Shaping a minibinder against a bacterial FAS1-like dehydratase domain

The binder covers a mixed surface on a bacterial FAS1-like dehydratase domain-containing protein. On one side, short helices present nonpolar side chains bordered by charged ones. On the other, a beta strand offers backbone groups for hydrogen bonding. The 94-residue minibinder lays its first and third helices against this surface and pairs its first strand with the target's.

Target sequence: MKQKAHLGASTTRTIVVERGLVKRFVEALEITDPMCIDEKAASQAGLGGLMLPHSAAGSLGDFAPLTDLLELKPKQVLHAQEHVSIFHPVCVGDELTITTTLRDVYEQQASGNPMGFVVIDVVGTGKKSDDVRFEAQRTLVVRGGLPRR

Starting binder: DEDLELALALLLSSLFLELKSKKDPNVYSISLDELAGLLPDSAPIVVKVSADKKTVSVIALSNFPDEIKQRIKRAIERFFEGKVTVTVRNKSDN

Folding the sequences together gives this model.
């Protein structure tokens, strides 16, 4: 399978967690956790700013270069599963290094139809502290299977 | 256009993770089985974006409760700040 030659391909970028991004996720996901919506509550909990909802951490990844590398059509792609481990809360103002890595690719049949699976790791580390803040693994489903040529 | 469909898939994965993963405050996961067991028969949803990028149609390939369909609609509309109109239906809706 030709896509396996790309395993380990990665992108790295530095971001600052923006207040606007956190608020968009809070509103879209209908989050009620005070750490995500109330700056006083976040400060009293020792956070440096409003907390990004933990479920959104994986969305900080830079997926387009990897899906382009695999020659995927965006409309064929949908999310199948995700696992997120939070070691330290991600907060507005945090400066993070985000590494997005192609971990695995494989195919399976779903009712006789080929389905491609693309496993992507997203790791957020503190730029100053070098500590791992979160790890996410997303598996994308490719309807019709992976491109053959 | 192509980037929008990927962004929608990523937003929806965060939404489903938020809806399903309440038992462990520092570990979130959702599996294909938790996405309503839609495999092996089909993908759980189909997302279509209009040519002008102003309309998003989400078709659930299994029956989602009305509340979940409304939750999907609100999440997309809010995340994109009302710039898209969203419809969500089950494939089997009459």

All structures and outcomes here are computed, with a structure prediction model judging each change in place of an experiment. Each candidate makes one or more swaps in the reference, the best design so far, and is compared with it.

We begin with F to L at position 79, in the binder's third helix. The phenylalanine rests against target R24, F25 and A28, and its backbone hydrogen-bonds to R24. Predicted binding is weaker, and the starting design remains the reference. The candidate cannot be placed reliably on the target, so its contacts are unknown. Leucine may be a poor substitute for a broad, flat ring on this patch.

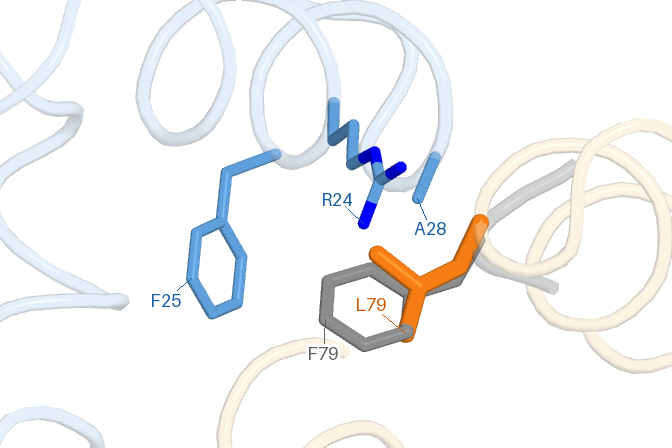
F to L at position 79 beside target R24, F25 and A28, with the old side chain gray, the new one orange and target residues blue. Here and below, any dashes link polar atoms that lie close in one sampled model; the discussion ignores those that don't recur across predictions.

The next candidate combines L to I at position 11, S to N at 13, E to D at 18 and R to K at 71. The first three lie in the first helix, touching target F25, H79, and I31 and S55, respectively. Binder R71 forms a salt bridge with target E30 and a hydrogen bond to the L29 backbone. The combination gives weaker predicted binding and is dropped. The binder shifts, I11 adds contact with target A28 and L29, and N13 and D18 only graze the surface. K71 keeps the salt bridge, but the hydrogen bonds from positions 18 and 71 disappear. Those losses may matter, though no swap is isolated.

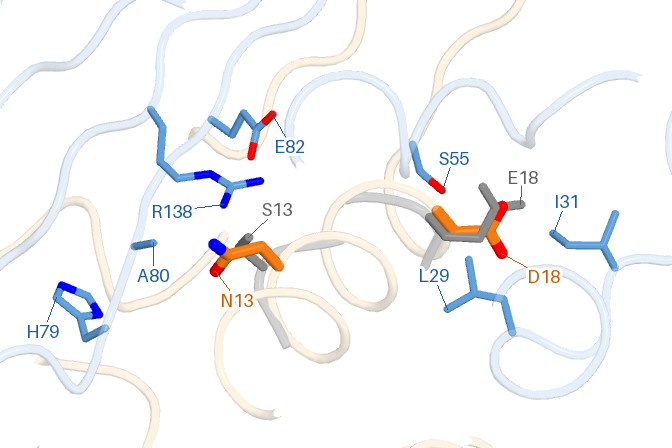
E to D at position 18 and S to N at 13, with target L29, I31, S55, H79, A80, E82 and R138.

Now consider S to A at position 14, a first-helix serine that hydrogen-bonds to target S59 and the S55 backbone. Predicted binding is stronger, and this candidate becomes the reference. The binder shifts, with A14 nestling against target F25, L29 and A56. A methyl group probably suits this nonpolar hollow better than a hydroxyl, which is costly to strip of water. Alanine also favors a helix.

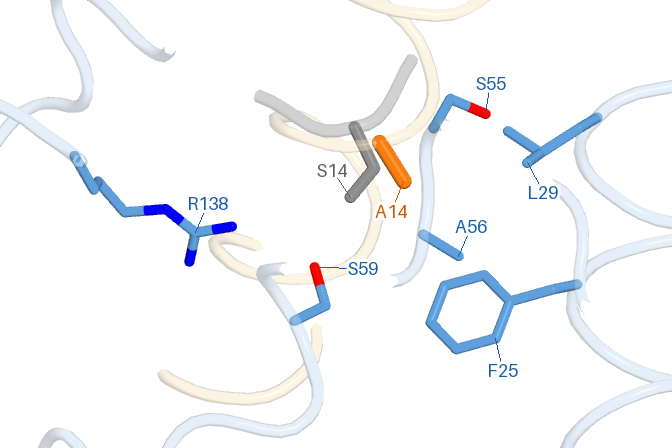
S to A at position 14, with target F25, L29, S55, A56 and S59.

Another candidate makes L to D at position 11, A to S at 14, A to G at 75 and F to Y at 79. The old residues all meet the nonpolar patch around target F25, A28 and L29. Predicted binding is far weaker, so the reference stands. No dependable pose emerges. Adding charge and hydroxyls to a greasy surface while putting glycine in a helix could explain this, but the effects cannot be separated.

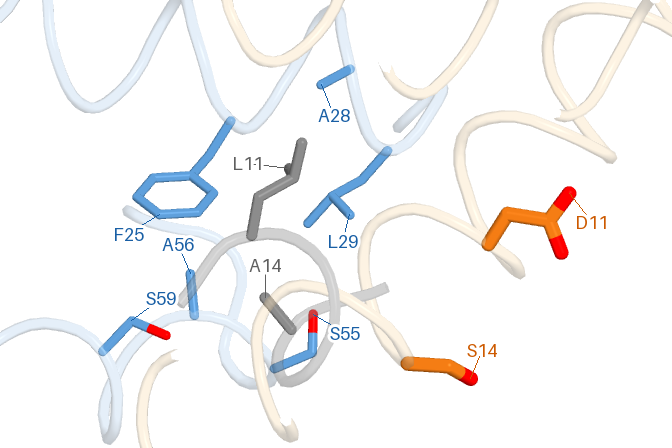
A to S at position 14 and L to D at 11, laid onto the earlier pose near target F25, A28, L29 and S55.

The swap S to D at position 42 alters a binder loop residue with no steady target contact. Predicted binding is essentially unchanged, and the serine stays. The aspartate just brushes target R143, probably too loosely for their opposite charges to count.

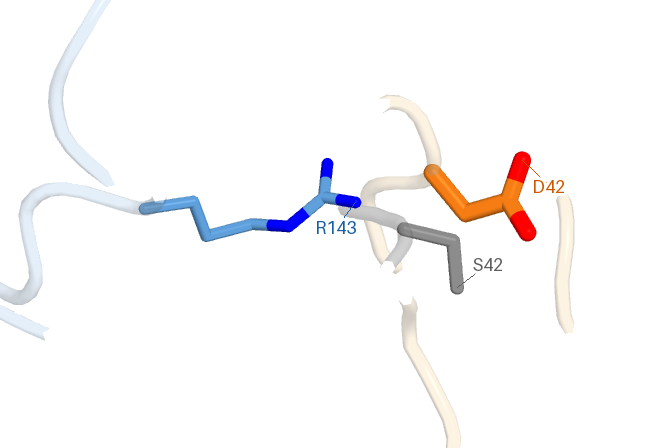
S to D at position 42 near target R143, with the old binder laid onto the new pose.

Next come S to T at position 13, L to F at 32, E to D at 34 and S to N at 57. Binder S13 hydrogen-bonds to target H79. L32, in the second helix, lies against target Q81 and E82 and makes a backbone hydrogen bond with E82. The other two have no steady target contact. Together they yield stronger predicted binding, and all four enter the reference. T13 now meets target E82 and R138, F32 covers A80, and D34 and N57 remain off the interface. Elsewhere, binder A9 gains contact with target H79, and P44 with L78. A better fit along the target strand is plausible, but no single swap can take the credit.

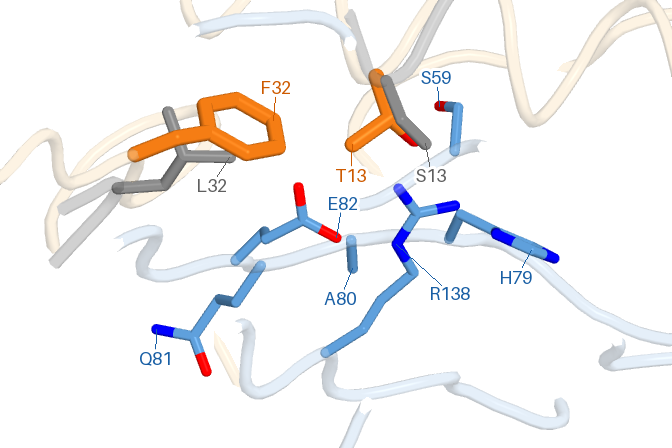
L to F at position 32 and S to T at 13, with target H79, A80, Q81, E82 and R138.

The swap L to I at position 11 now appears alone, replacing the leucine that touches target F25. Predicted binding comes out weaker, and leucine is kept. Isoleucine reaches target F25, A28 and L29, but binder A75 loses its contact with A28. Branching close to the backbone may disturb how the two binder helices share this patch. Touching more residues need not mean fitting better.

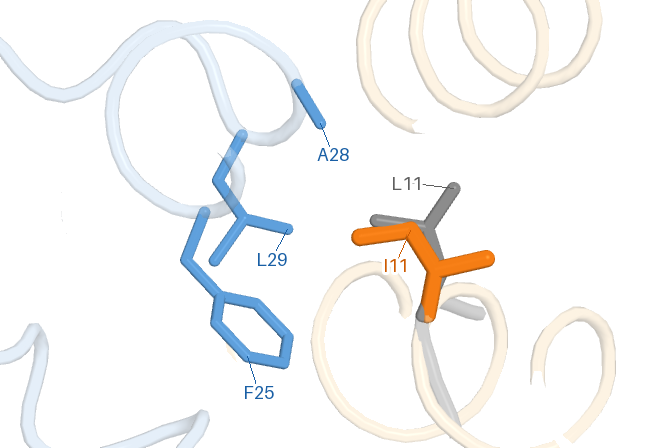
L to I at position 11, with target F25, A28 and L29.

With E to S at position 18, the residue replaced lies against target I31 and hydrogen-bonds to S55. The result is much weaker predicted binding, and the swap is discarded. Serine makes no steady contact, and the binder adopts a different pose. Glutamate's reach probably helps hold the helix in place, consistent with the slight contact made earlier by the shorter aspartate.

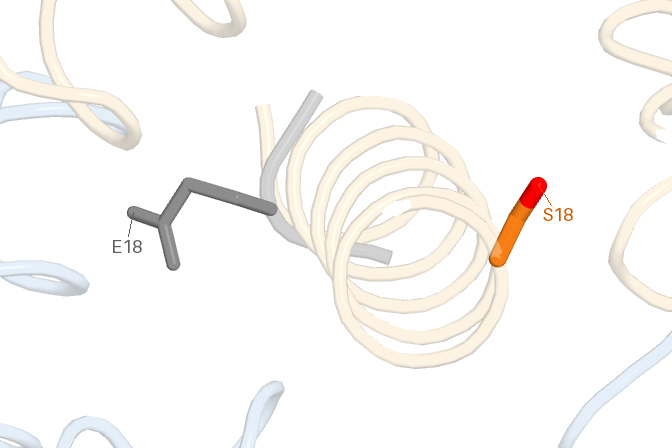
E to S at position 18, with the old binder laid onto the new pose and no target residue close enough to draw.

The following candidate has A to T at position 9, where the first-helix alanine touches target H79. Its predicted binding is weaker, so alanine stays. Threonine finds no steady contact, and binder P44 parts from target L78. The branched side chain may fit poorly here, and it is less favorable in a helix.

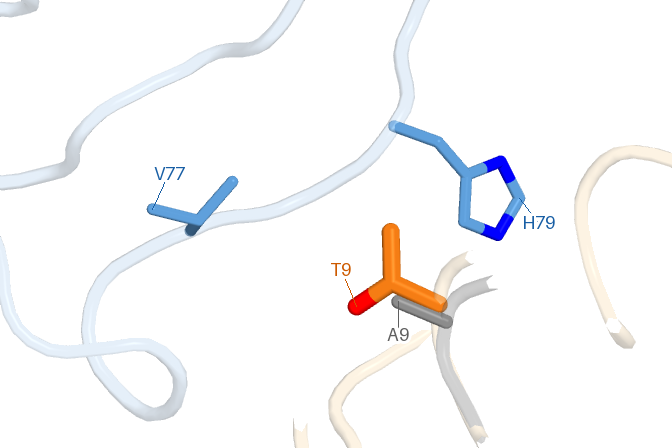
A to T at position 9, with target V77 and H79.

One residue along is L to N at position 10. The leucine lies against target S59 and F63, with a backbone hydrogen bond to S59. Here predicted binding is stronger, and the reference takes up the swap. Asparagine gives up F63 and the backbone bond, but still touches S59 and hydrogen-bonds to target R138. Binder T13 gains a hydrogen bond to target H79, and binder E2 a salt bridge with target R24. An amide likely suits the polar neighborhood of S59 and R138 better than a hydrocarbon does.

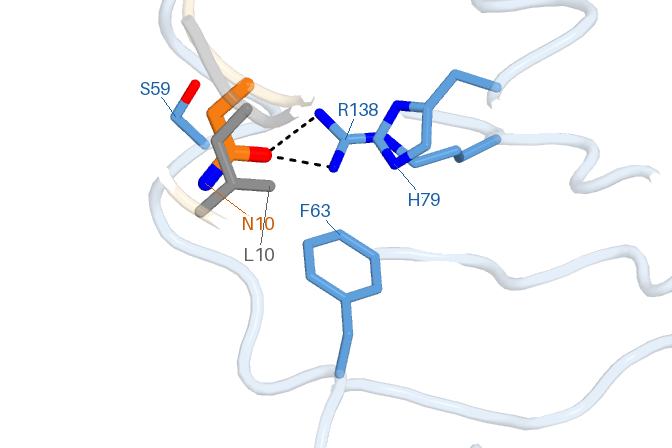
L to N at position 10, with target S59, F63, H79 and R138.

A further candidate carries L to I at position 17, S to L at 31, I to Y at 45 and F to I at 79. Binder L17 touches target S55 and E82, S31 touches Q81, I45 has no steady contact, and F79 covers R24, F25 and A28. Predicted binding is far weaker, and none is retained. I17 loses target E82 and I79 loses F25, while L31 still meets Q81 and Y45 stays clear. Binder E2 also loses its salt bridge. Losing the ring at 79 is a reasonable suspect, given the leucine result, but the other swaps may contribute.

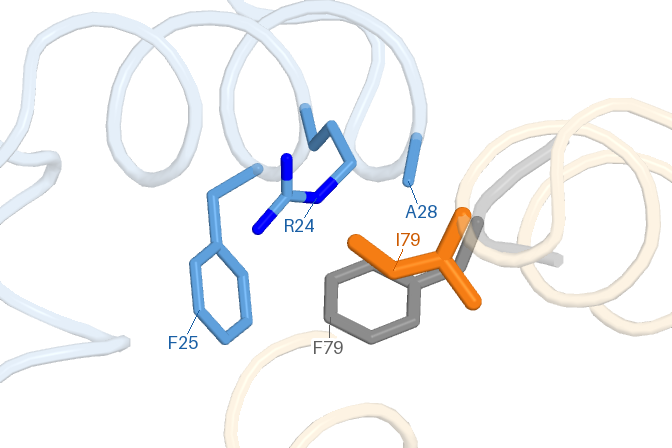
F to I at position 79, with target R24, F25 and A28.

The swap A to M at position 75 changes a third-helix residue sitting against target A28. This leaves predicted binding much weaker, and the reference is unaltered. Methionine touches only the same A28, and the bridge from binder E2 to target R24 is lost. The contacts explain little, although a long side chain may prevent the helices from approaching closely.

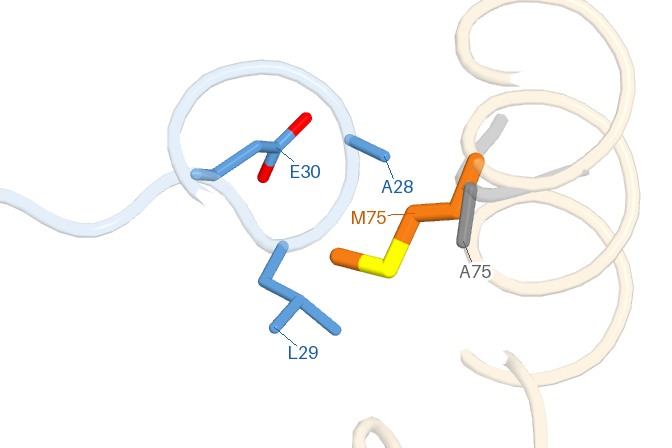
A to M at position 75, with target A28, L29 and E30.

Along the same helix, R to K at position 78 replaces an arginine that lies against target E30 and forms a salt bridge with it. Predicted binding is about the same, and arginine remains. Lysine preserves the bridge and touches target E27 and A28, suggesting that either positive side chain can serve.

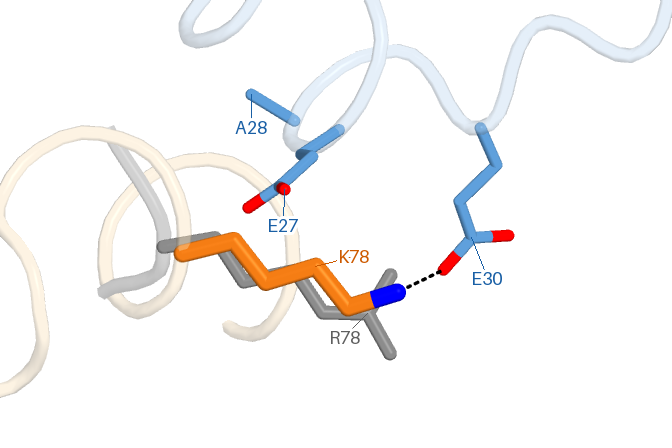
R to K at position 78, with target E27, A28 and E30.

Now take L to I at position 17, I to V at 30, D to E at 41 and F to H at 79. Binder L17 meets target S55 and E82, and F79 meets R24, F25 and A28. I30, in the first strand, touches target E82 and pairs with its backbone, while D41 has no steady contact. Weaker predicted binding rules the set out. I17 and V30 both lose side-chain contact with E82, although the backbone pairing survives, and E41 remains free. H79 of the binder keeps the phenylalanine's neighbors but loses its backbone hydrogen bond, and the E2 salt bridge goes too. Looser packing and a more polar ring may share the blame.

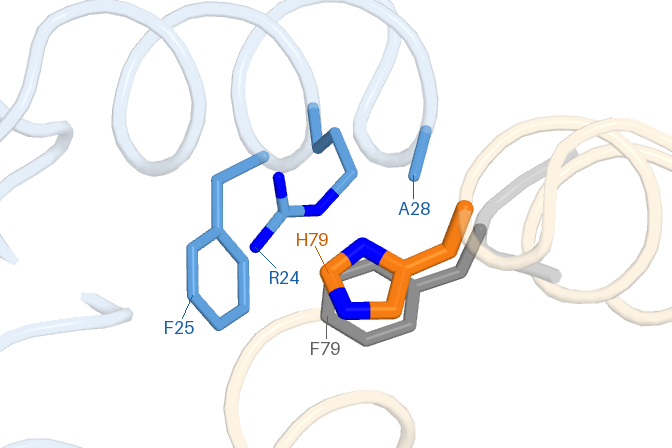
F to H at position 79, with target R24, F25 and A28.

In L to Y at position 11, the leucine against target F25 is again replaced. Predicted binding is far weaker, and leucine is retained. The candidate has no trustworthy placement. Tyrosine may be too bulky, which together with the isoleucine result suggests a site that is particular about shape.

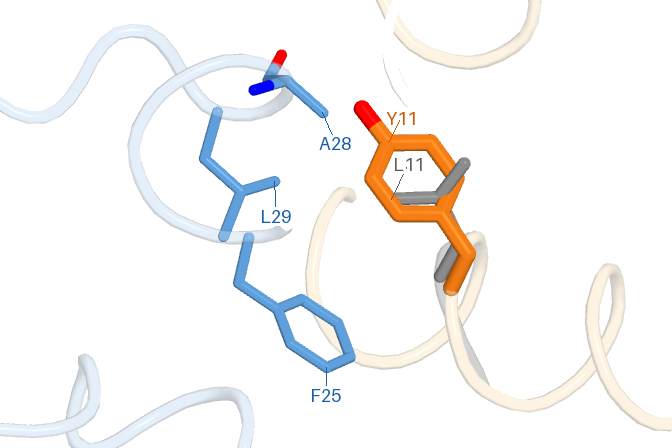
L to Y at position 11, with target F25, A28 and L29.

Another candidate joins S to D at position 29, R to W at 71, R to I at 74 and R to M at 78. Binder S29 touches target H83. Each arginine forms a salt bridge with target E30, and R71 also hydrogen-bonds to the L29 backbone. The outcome is much weaker predicted binding, so the reference holds. No reliable pose is found. Depriving E30 of its positive partners is a likely cause, though the swap at 29 cannot be excluded.

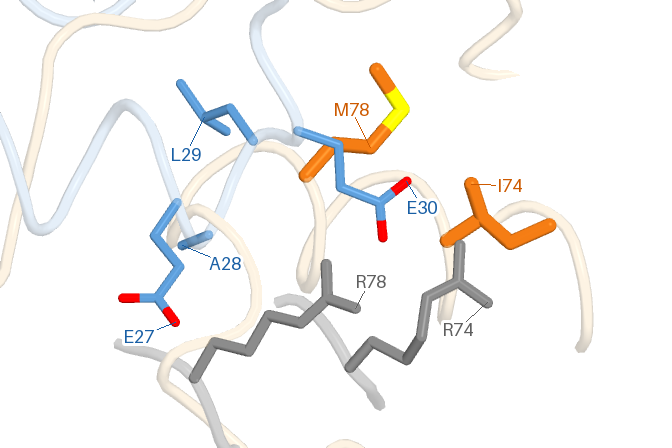
R to M at position 78 and R to I at 74, laid onto the earlier pose near target E27, A28, L29 and E30.

The best design overall carries L to N at position 10, S to T at 13, S to A at 14, L to F at 32, E to D at 34 and S to N at 57. Its interface is modelled with confidence, and its predicted binding is far stronger than that of the starting design.

Final binder: DEDLELALANLLTALFLELKSKKDPNVYSISFDDLAGLLPDSAPIVVKVSADKKTVNVIALSNFPDEIKQRIKRAIERFFEGKVTVTVRNKSDN

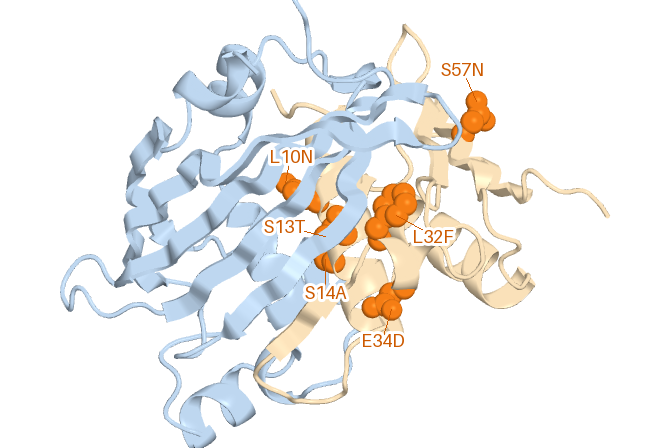
The final complex, with the target pale blue, the binder pale orange and side chains that differ from the start as orange spheres.

The predictions favor a closely fitted nonpolar cover for target F25, A28 and L29: leucine at binder position 11, alanine at 14 and 75, and phenylalanine at 79. Around it they favor polar groups that reach a partner, with asparagine at 10 for target R138 and glutamate at 18 for target S55. Positive side chains at binder 71, 74 and 78 complement target E30, and lysine does about as well as arginine at 78. Along the target strand, the favored design pairs the backbones of binder Y28, I30 and F32 with target V84, E82 and A80, and places binder A9 and T13 against target H79, although T13 and F32 are supported only as part of a group.

The predictions disfavor threonine at binder position 9, isoleucine or tyrosine at 11, a hydroxyl at 14, a short side chain at 18, bulk at 75 and leucine at 79. With less certainty, since other swaps accompany them, they also argue against other replacements for the phenylalanine at 79 and against removing the positive charges that face target E30.